Stepwise replacements in a nanobody against glutathione S-transferase

The target is a glutathione S-transferase from Corynebacterium, possibly a single domain of it.

Target sequence: MTIYHIARVPDWTDAQREGEYRVSTSGMSLDEVGYIHASTAAQVVPTAERFYQDETVPLCVLAIDESAVQHSGTEIREESGDDGQWYPHIYGPLDPEWVITVHPGEFGTDGRFVW

Starting nanobody, numbered sequentially along the chain: QVQLQESGGGLVQAGGSLRLSCAASGRTDSILLVGWFRQAPGKEREFVAAIMMFFGTTNYADSVKGRFTISRDNAKNTVYLQMNSLKPEDTAVYYCAAPTKSRGSLGYGYWGQGTQVTVSS

Structure prediction before any mutation:
């Protein structure tokens, strides 16, 4: 199963160098939030448009191997948002080796997110 | 712009309870997280608790786990901090705060004016 995280490119670049990614929604830290927010493929666009419209750095979408996360012993919880949908939340730092694919992502001139 | 206003502080005996409120106004639909912080005289400001507004998920400093509960009422744009089993070391000015969407920074840019909590032994 693949789950997705919208990342700021500088944060992802730093994580690859450092060996650990500790950023959640819109640049908030794992320590402040308690988890790294993730989503299904269908949830990526609405999430980007809800939380990332004002972001000034380049974005990317990390495709994460859910099985690799779980085999490490890192907990994934399904948690409900105000929209009534359930989202996978990763309760621990992300190892860059769990990322299968990095998709470029950006807002078009119409304000819609494309990835 | 977001404005935050704390209320509910006061004087309470050790073992007692208080409930703090943080009322948000302005562009509240952009608030992702509200945190409570506290600062005792001569000490650095420290994290107490936070709540993610969209998910209702919470995070606590170890020193308050099991005693404090953060909650929200999205209809009222208000976040609460229920403080139980208060100890004299909980005495501090309590602030609520929300992050700004600054460029790549996780700084809390919106702060309330603070409310005093005094726990007598």
């Amino acid at each position: 199963m693949t789950i997705y995280h919208i990342a700021r490119v500088p944060d992802w670049t730093d994580a690859q160098r450092e060996g650990e990614y500790r950023v959640s929604t819109s640049g908030m830290s794992l320590d402040e939030v308690g988890y790294i927010h993730a989503s299904t493929a269908a949830q990526v666009v609405p999430t980007a448009e809800r939380f990332y419209q004002d972001e000034t750095v380049p974005l990317c979408v990390l495709a994460i191997d859910e099985s690799a996360v779980q085999h490490s012993g890192t907990e994934i919880r399904e948690e409900s948002g105000d929209d009534g949908q359930w989202y996978p939340h990763i309760y621990g730092p992300l190892d860059p080796e769990w990322v299968i694919t990095v998709h470029p992502g950006e807002f078009g001139t119409d304000g819609r997110f494309v990835w | 712009q977001v404005q935050l206003q704390e209320s509910g502080g006061g004087l309470v005996q050790a073992g007692g309870s208080l409930r703090l409120s943080c009322a948000a106004s302005g562009r509240t639909d952009s608030i992702l997280l509200v945190g409570w912080f506290r600062q005792a005289p001569g000490k650095e400001r420290e994290f107490v608790a936070a709540i993610m507004m969209f998910f209702g998920t919470t995070n606590y400093a170890d020193s308050v786990k099991g005693r404090f509960t953060i909650s929200r009422d999205n209809a009222k744009n208000t976040v609460y901090l229920q403080m139980n089993s208060l100890k004299p070391e909980d005495t501090a000015v309590y602030y609520c705060a929300a992050p700004t969407k600054s460029r790549g920074s996780l700084g809390y840019g919106y702060w309330g004016q603070g409310t005093q909590v005094t726990v007598s032994s």

All structures here are computed, so every effect on binding is a prediction rather than a measurement.

The first step pairs M52W in CDR2 with R103K in CDR3. The nanobody's Met52 rests on target Met28 and Val33, and its Arg103 on target Thr56. The pair is predicted to impair binding severely, and no reliable complex emerges. Tryptophan may be too bulky for the methionine's place, but the two effects cannot be separated. The starting sequence remains the working design.

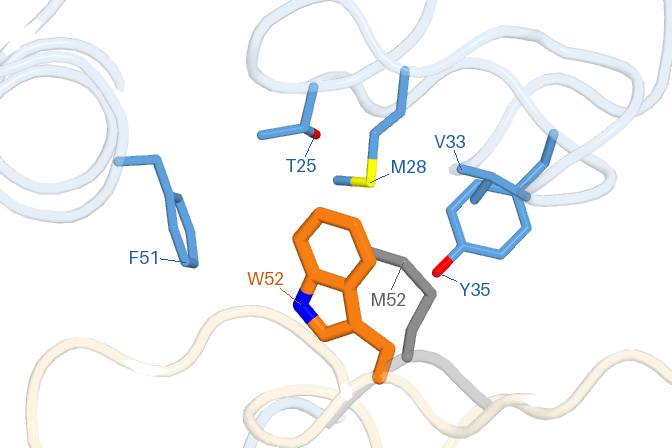
M52W near target Met28 and Val33, with the old side chain gray, the new one orange and target residues blue. The close-ups each come from a single predicted structure, whose polar contacts are dashed; some don't hold up in repeat predictions, and the text doesn't count them.

Step 2, L106E, replaces a CDR3 leucine lying against target Gly27, Met28 and Ser29. Predicted binding is essentially unchanged, and the replacement is not kept. The glutamate finds no lasting partner, which suggests that the leucine's packing is dispensable.

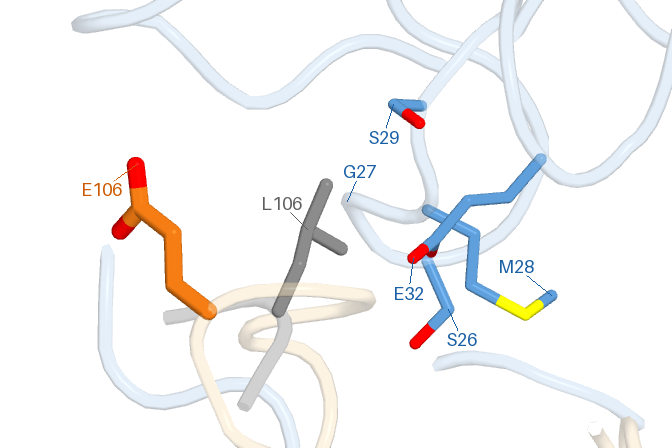
L106E near target Gly27, Met28 and Ser29.

In step 3, Y108N removes a CDR3 tyrosine that only grazes target Glu32. The variant is expected to be a stronger binder and becomes the working design. Asn108 itself holds no consistent contact. Elsewhere, nanobody Asn59 now packs against target Glu32, the Leu106 backbone hydrogen-bonds to that same glutamate, and Lys101 forms a salt bridge with target Asp54. Hydrogen bonds from Asn74 to target Asp82 and from Gly104 to target Arg8 disappear. Removing the ring may let the loop settle differently.

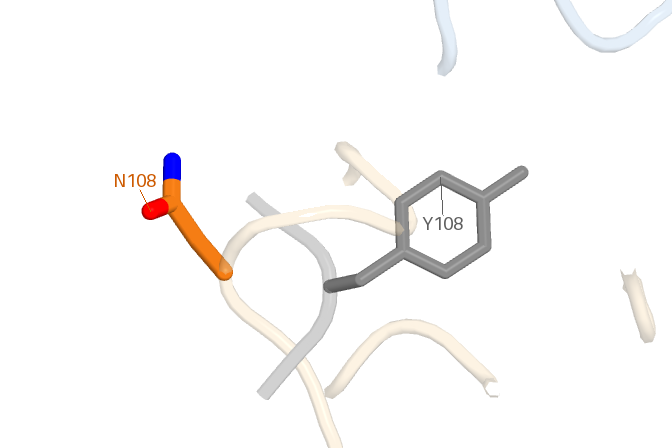
Y108N, with the old binder laid onto the new pose and no target residue close enough to draw.

Step 4 combines M53S in CDR2 with S105G in CDR3. Met53 brushes target Asp82, and Ser105 brushes target Gly27 and Glu32. The pair scores above the working design, and both are carried forward. Ser53 has no persistent partner, and Gly105 only skims target Gly27, Met28 and Glu32. Nanobody Met52 loses touch with target Val33, and Arg72 loses its salt bridge to target Asp82. These contacts do not explain the gain, and neither replacement can be credited alone.

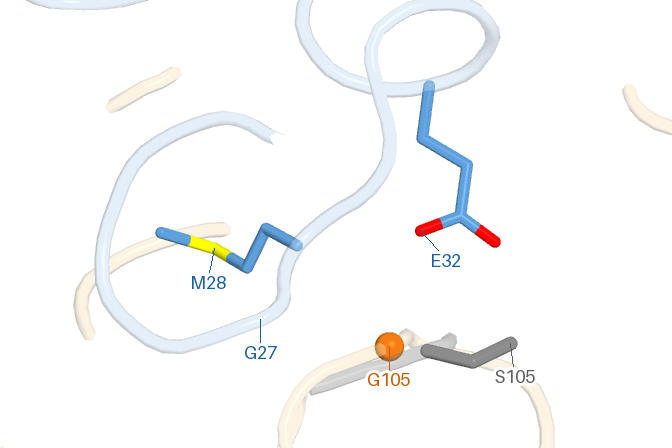
S105G near target Gly27, Met28 and Glu32.

Step 5 makes L106R, where the leucine now lies against target Glu32 and hydrogen-bonds to it through the backbone. Predicted binding is much weaker, so leucine stays. The nanobody adopts a different pose, with Arg106 against target Gly19, hydrogen-bonded to its backbone, and a further backbone bond to target Glu97. Although the original site is rich in acidic residues, adding a positive charge here appears to favor another placement.

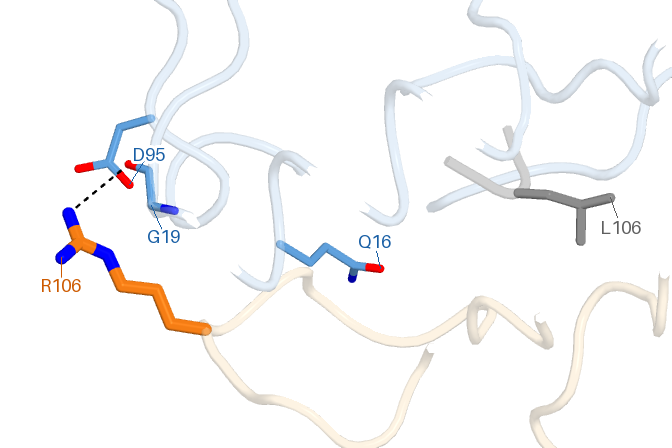
L106R near target Gln16, Gly19 and Asp95, with the old binder laid onto the new pose.

The replacement in step 6 is F55L. This CDR2 phenylalanine nestles among target His37, Ser80, Gly81, Tyr87 and His89. The change is predicted to diminish binding sharply and is dropped. The modeled complex becomes unreliable, probably because leucine, though hydrophobic, lacks the broad flat face that suits these aromatic neighbors.

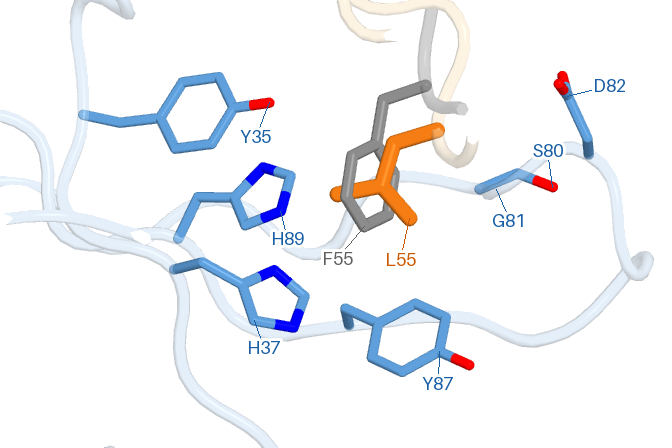
F55L among target His37, Ser80, Gly81, Tyr87 and His89.

Step 7, L106P, again replaces the leucine whose side chain and backbone meet target Glu32. The variant scores far below the working design and is discarded, with no dependable placement on the target. Proline has no backbone NH and restricts the chain's angles, so it may distort CDR3.

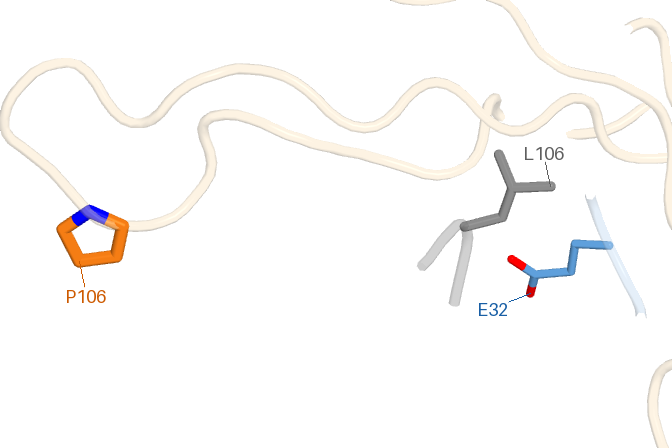
L106P near target Glu32, with the variant laid onto the earlier design's pose.

In step 8, T57S trims a methyl group from a CDR2 threonine that both hydrogen-bonds to and leans on target Tyr35. The result is expected to be a much weaker binder, and threonine is retained. The docking becomes uncertain even though serine keeps a hydroxyl. The methyl probably supplies packing and holds that hydroxyl in position.

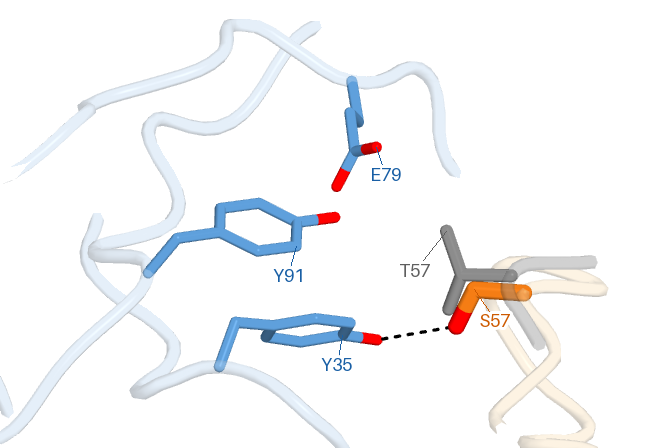
T57S near target Tyr35, Glu79 and Tyr91.

Step 9, F55Y, adds a hydroxyl to the ring seated among target His37, Ser80, Gly81, Tyr87 and His89. Predicted binding is weaker, and the replacement is set aside. Tyr55 hydrogen-bonds to His37 and keeps most of the packing, but loses Ser80. The new bond may not repay the cost of fitting a polar group into this space. With the larger loss for leucine, this suggests that the site prefers a plain aromatic ring.

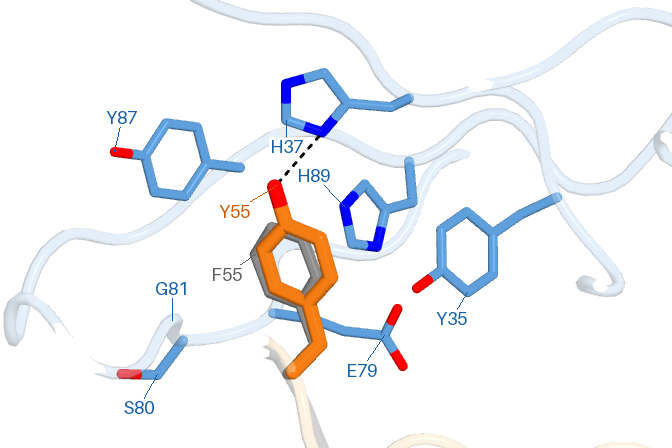
F55Y among target His37, Ser80, Gly81, Tyr87 and His89.

Step 10 introduces P99H near the start of CDR3, where proline makes only glancing contact with target Met28. It is predicted to improve binding and joins the working design. His99 packs against Met28 and hydrogen-bonds to the backbone of target Ser26. Nanobody Phe37, in the framework, now meets target Glu32, and Met52 regains target Val33, while Leu106 lets go of Glu32. A ring that can both pack and hydrogen-bond seems well suited to a methionine with accessible backbone beside it.

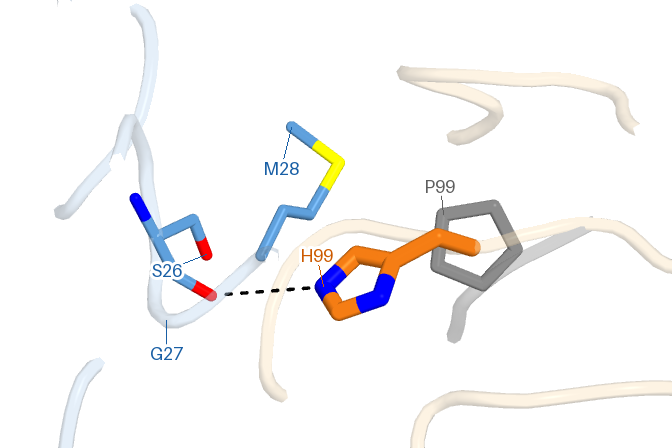
P99H near target Ser26, Gly27 and Met28.

Step 11 repeats L106E, now on a design in which Leu106 has no regular contact with the target. This time the replacement is predicted to boost binding, and it is adopted. Glu106 has no regular partner either, so contacts do not account for the gain. A polar side chain may suit a position that has left the interface. The contrast with step 2 shows that a replacement's effect can depend on the surrounding design.

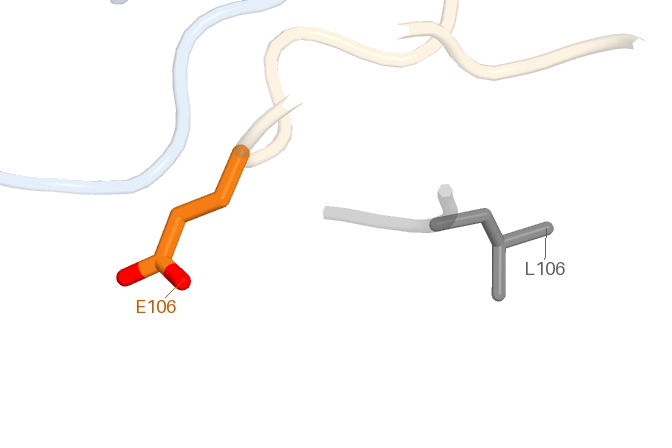
L106E, with the old binder laid onto the new pose and no target residue near enough to draw.

In step 12, R103S replaces a CDR3 arginine that by now has no stable hold on the target. The variant scores level with the working design, which keeps arginine. Serine is equally detached, consistent with a position that contributes little.

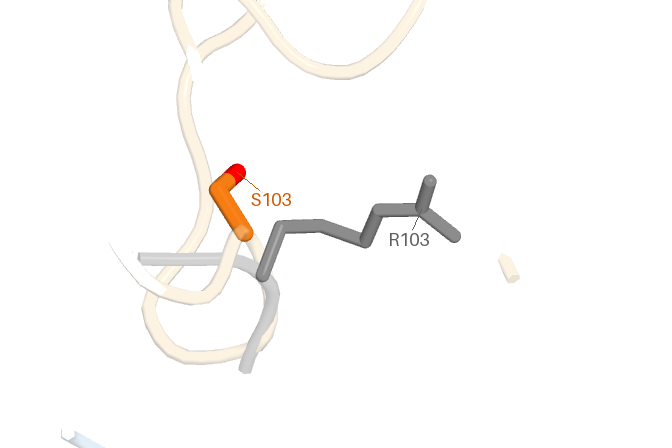
R103S, with no target residue close enough to draw.

Step 13 makes two CDR3 replacements, G104H and N108Y. Gly104 lightly touches target Arg8, Ser26 and Glu55, while Asn108 now hydrogen-bonds to target Glu32. Together they are predicted to impair binding greatly, and neither is kept. His104 finds no consistent partner, and Tyr108 lies against Glu32 without the hydrogen bond. Nanobody Phe37 and Met52 lose their contacts with target Glu32 and Val33, respectively. Added bulk may disturb the loop's seating, though this step cannot apportion the loss.

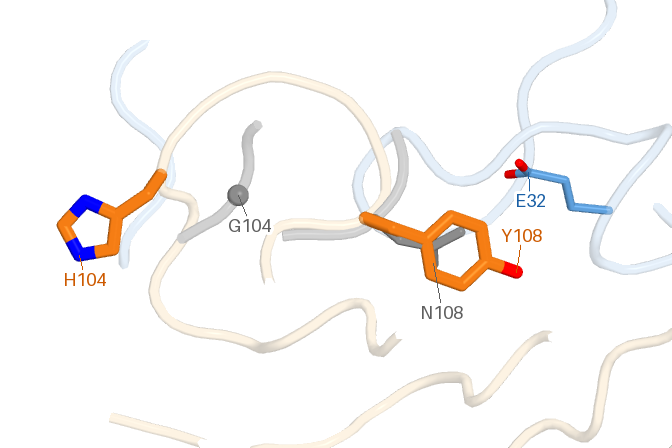
G104H and N108Y with target Glu32, the old binder laid onto the new pose.

Step 14 turns to CDR1 with L32I, at a leucine that sits against target Met28 and Phe51. The variant is expected to be a weaker binder and is not retained. Ile32 touches the same residues, so the contacts alone do not explain the loss. Branching next to the backbone may fit this spot less well.

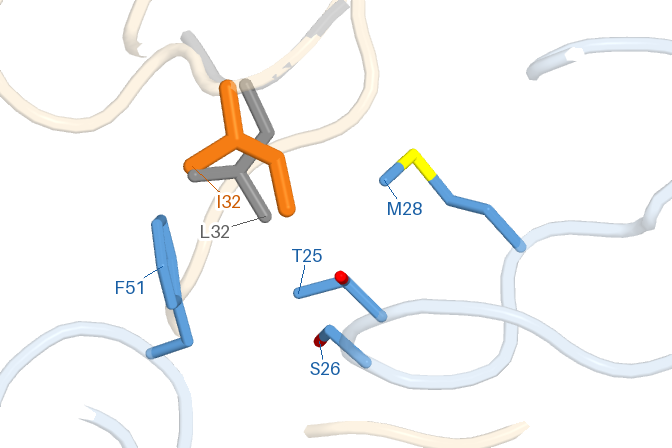
L32I near target Met28 and Phe51.

Step 15, L32M, replaces the same leucine against target Met28 and Phe51. Predicted binding is about the same, and leucine remains. Met32 keeps those neighbors and also reaches target Thr25 and Ser26, without evident benefit. Like leucine, methionine is unbranched at its first side-chain carbon, which may be why it is tolerated better than isoleucine.

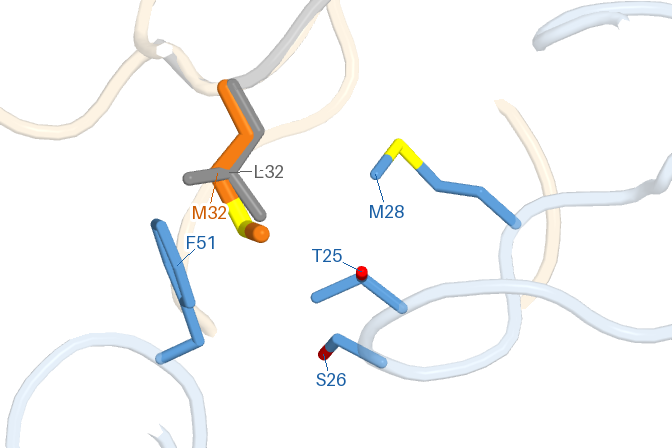
L32M near target Thr25, Ser26, Met28 and Phe51.

In step 16, H99A removes the ring that packs against target Met28 and hydrogen-bonds to the backbone of target Ser26. The variant scores far below the working design, so histidine stays. Ala99 still touches Met28, but the hydrogen bond is gone. Proline also lacked that bond, which supports a role for it, although the ring's size may matter too.

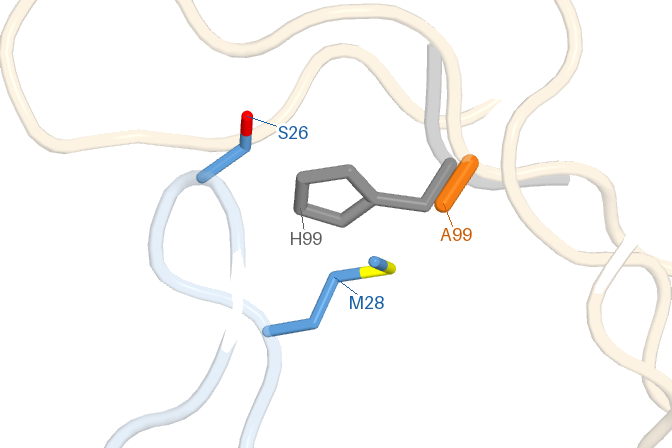
H99A near target Ser26 and Met28.

Step 17 is F54N in CDR2. Phe54 lies against target Arg50, Phe51, Gly81, Asp82, Asp83 and Tyr87, and its backbone hydrogen-bonds to that of Asp82. Predicted binding is far weaker, and the replacement is rejected. No trustworthy arrangement of the two proteins remains. Asparagine could in principle keep the backbone bond, so the loss probably reflects the missing ring and its extensive packing.

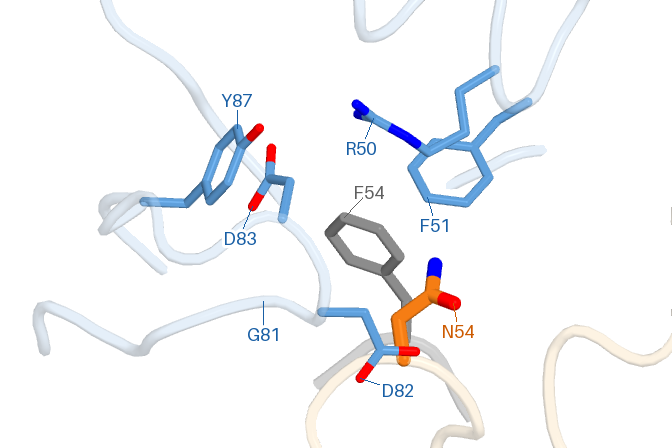
F54N among target Arg50, Phe51, Asp82 and Tyr87, with the variant laid onto the earlier design's pose.

Step 18 combines L32M and N108Y, replacing the leucine against target Met28 and Phe51 and the asparagine bonded to target Glu32. The combination is predicted to diminish binding and is not adopted. Met32 makes the same contacts as in step 15, while Tyr108 only grazes Glu32. The nanobody's framework residues Phe37 and Phe47 leave that glutamate, Leu33 shifts to it from target Val33, and His99 hydrogen-bonds to it. The salt bridge from Arg72 to target Asp82 returns. Since L32M alone is neutral, N108Y is the likely cause, in agreement with step 3.

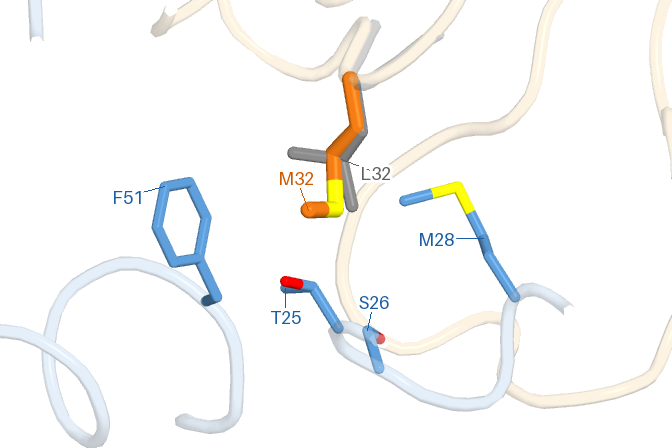
L32M near target Thr25, Ser26, Met28 and Phe51.

In step 19, L33E replaces a CDR1 leucine resting on target Met28 and Val33. The variant is expected to be a far weaker binder and is discarded. It cannot be placed on the target with any certainty, plausibly because it puts a negative charge against a hydrophobic patch and near target Glu32.

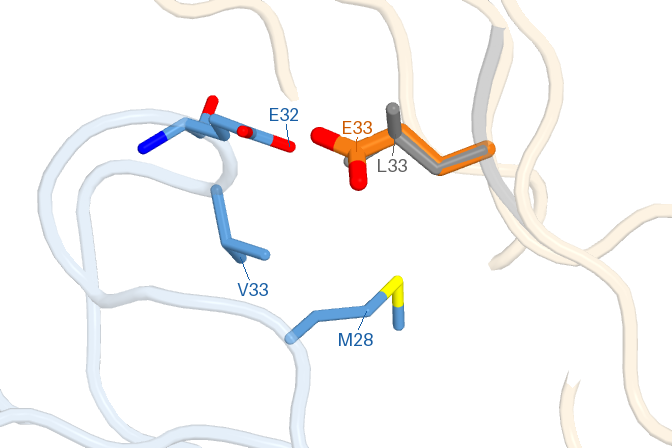
L33E near target Met28, Glu32 and Val33, with the variant laid onto the earlier design's pose.

The best design overall is the one reached in step 11, carrying M53S, P99H, S105G, L106E and Y108N. Its predicted binding is much stronger than that of the starting nanobody, and its interface is modeled with confidence.

Final sequence: QVQLQESGGGLVQAGGSLRLSCAASGRTDSILLVGWFRQAPGKEREFVAAIMSFFGTTNYADSVKGRFTISRDNAKNTVYLQMNSLKPEDTAVYYCAAHTKSRGGEGNGYWGQGTQVTVSS

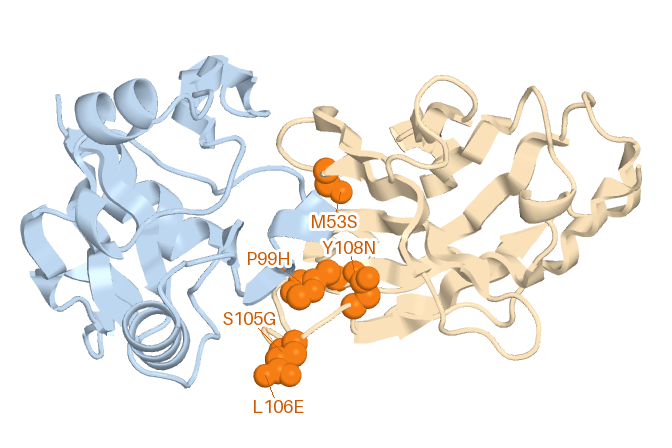
The final complex, with the target pale blue, the nanobody pale orange and side chains that differ from the start as orange spheres.

Against this target, the predictions favor a CDR2 with two phenylalanines, Phe54 beside target Arg50, Phe51 and Tyr87, and Phe55 among target His37, Tyr87 and His89. They also favor threonine at nanobody position 57, providing both a hydrogen bond and packing against target Tyr35. The patch formed by target Met28, Val33 and Phe51 suits flexible hydrophobic side chains, with leucine or methionine at nanobody position 32, Leu33, and Met52, which is tested only in a pair. In CDR3, the favored residues are His99, reaching target Met28 and the Ser26 backbone, and asparagine rather than tyrosine at 108, by target Glu32. Nanobody Phe37, Phe47 and Asn59 also meet that glutamate, but are not varied. Position 103 tolerates serine, and 106 favors glutamate in the later design, where it makes no lasting contact. The predictions disfavor losing either CDR2 ring, adding a hydroxyl at 55, shrinking 57 or 99, isoleucine at 32, a negative charge at 33, and arginine or proline at 106.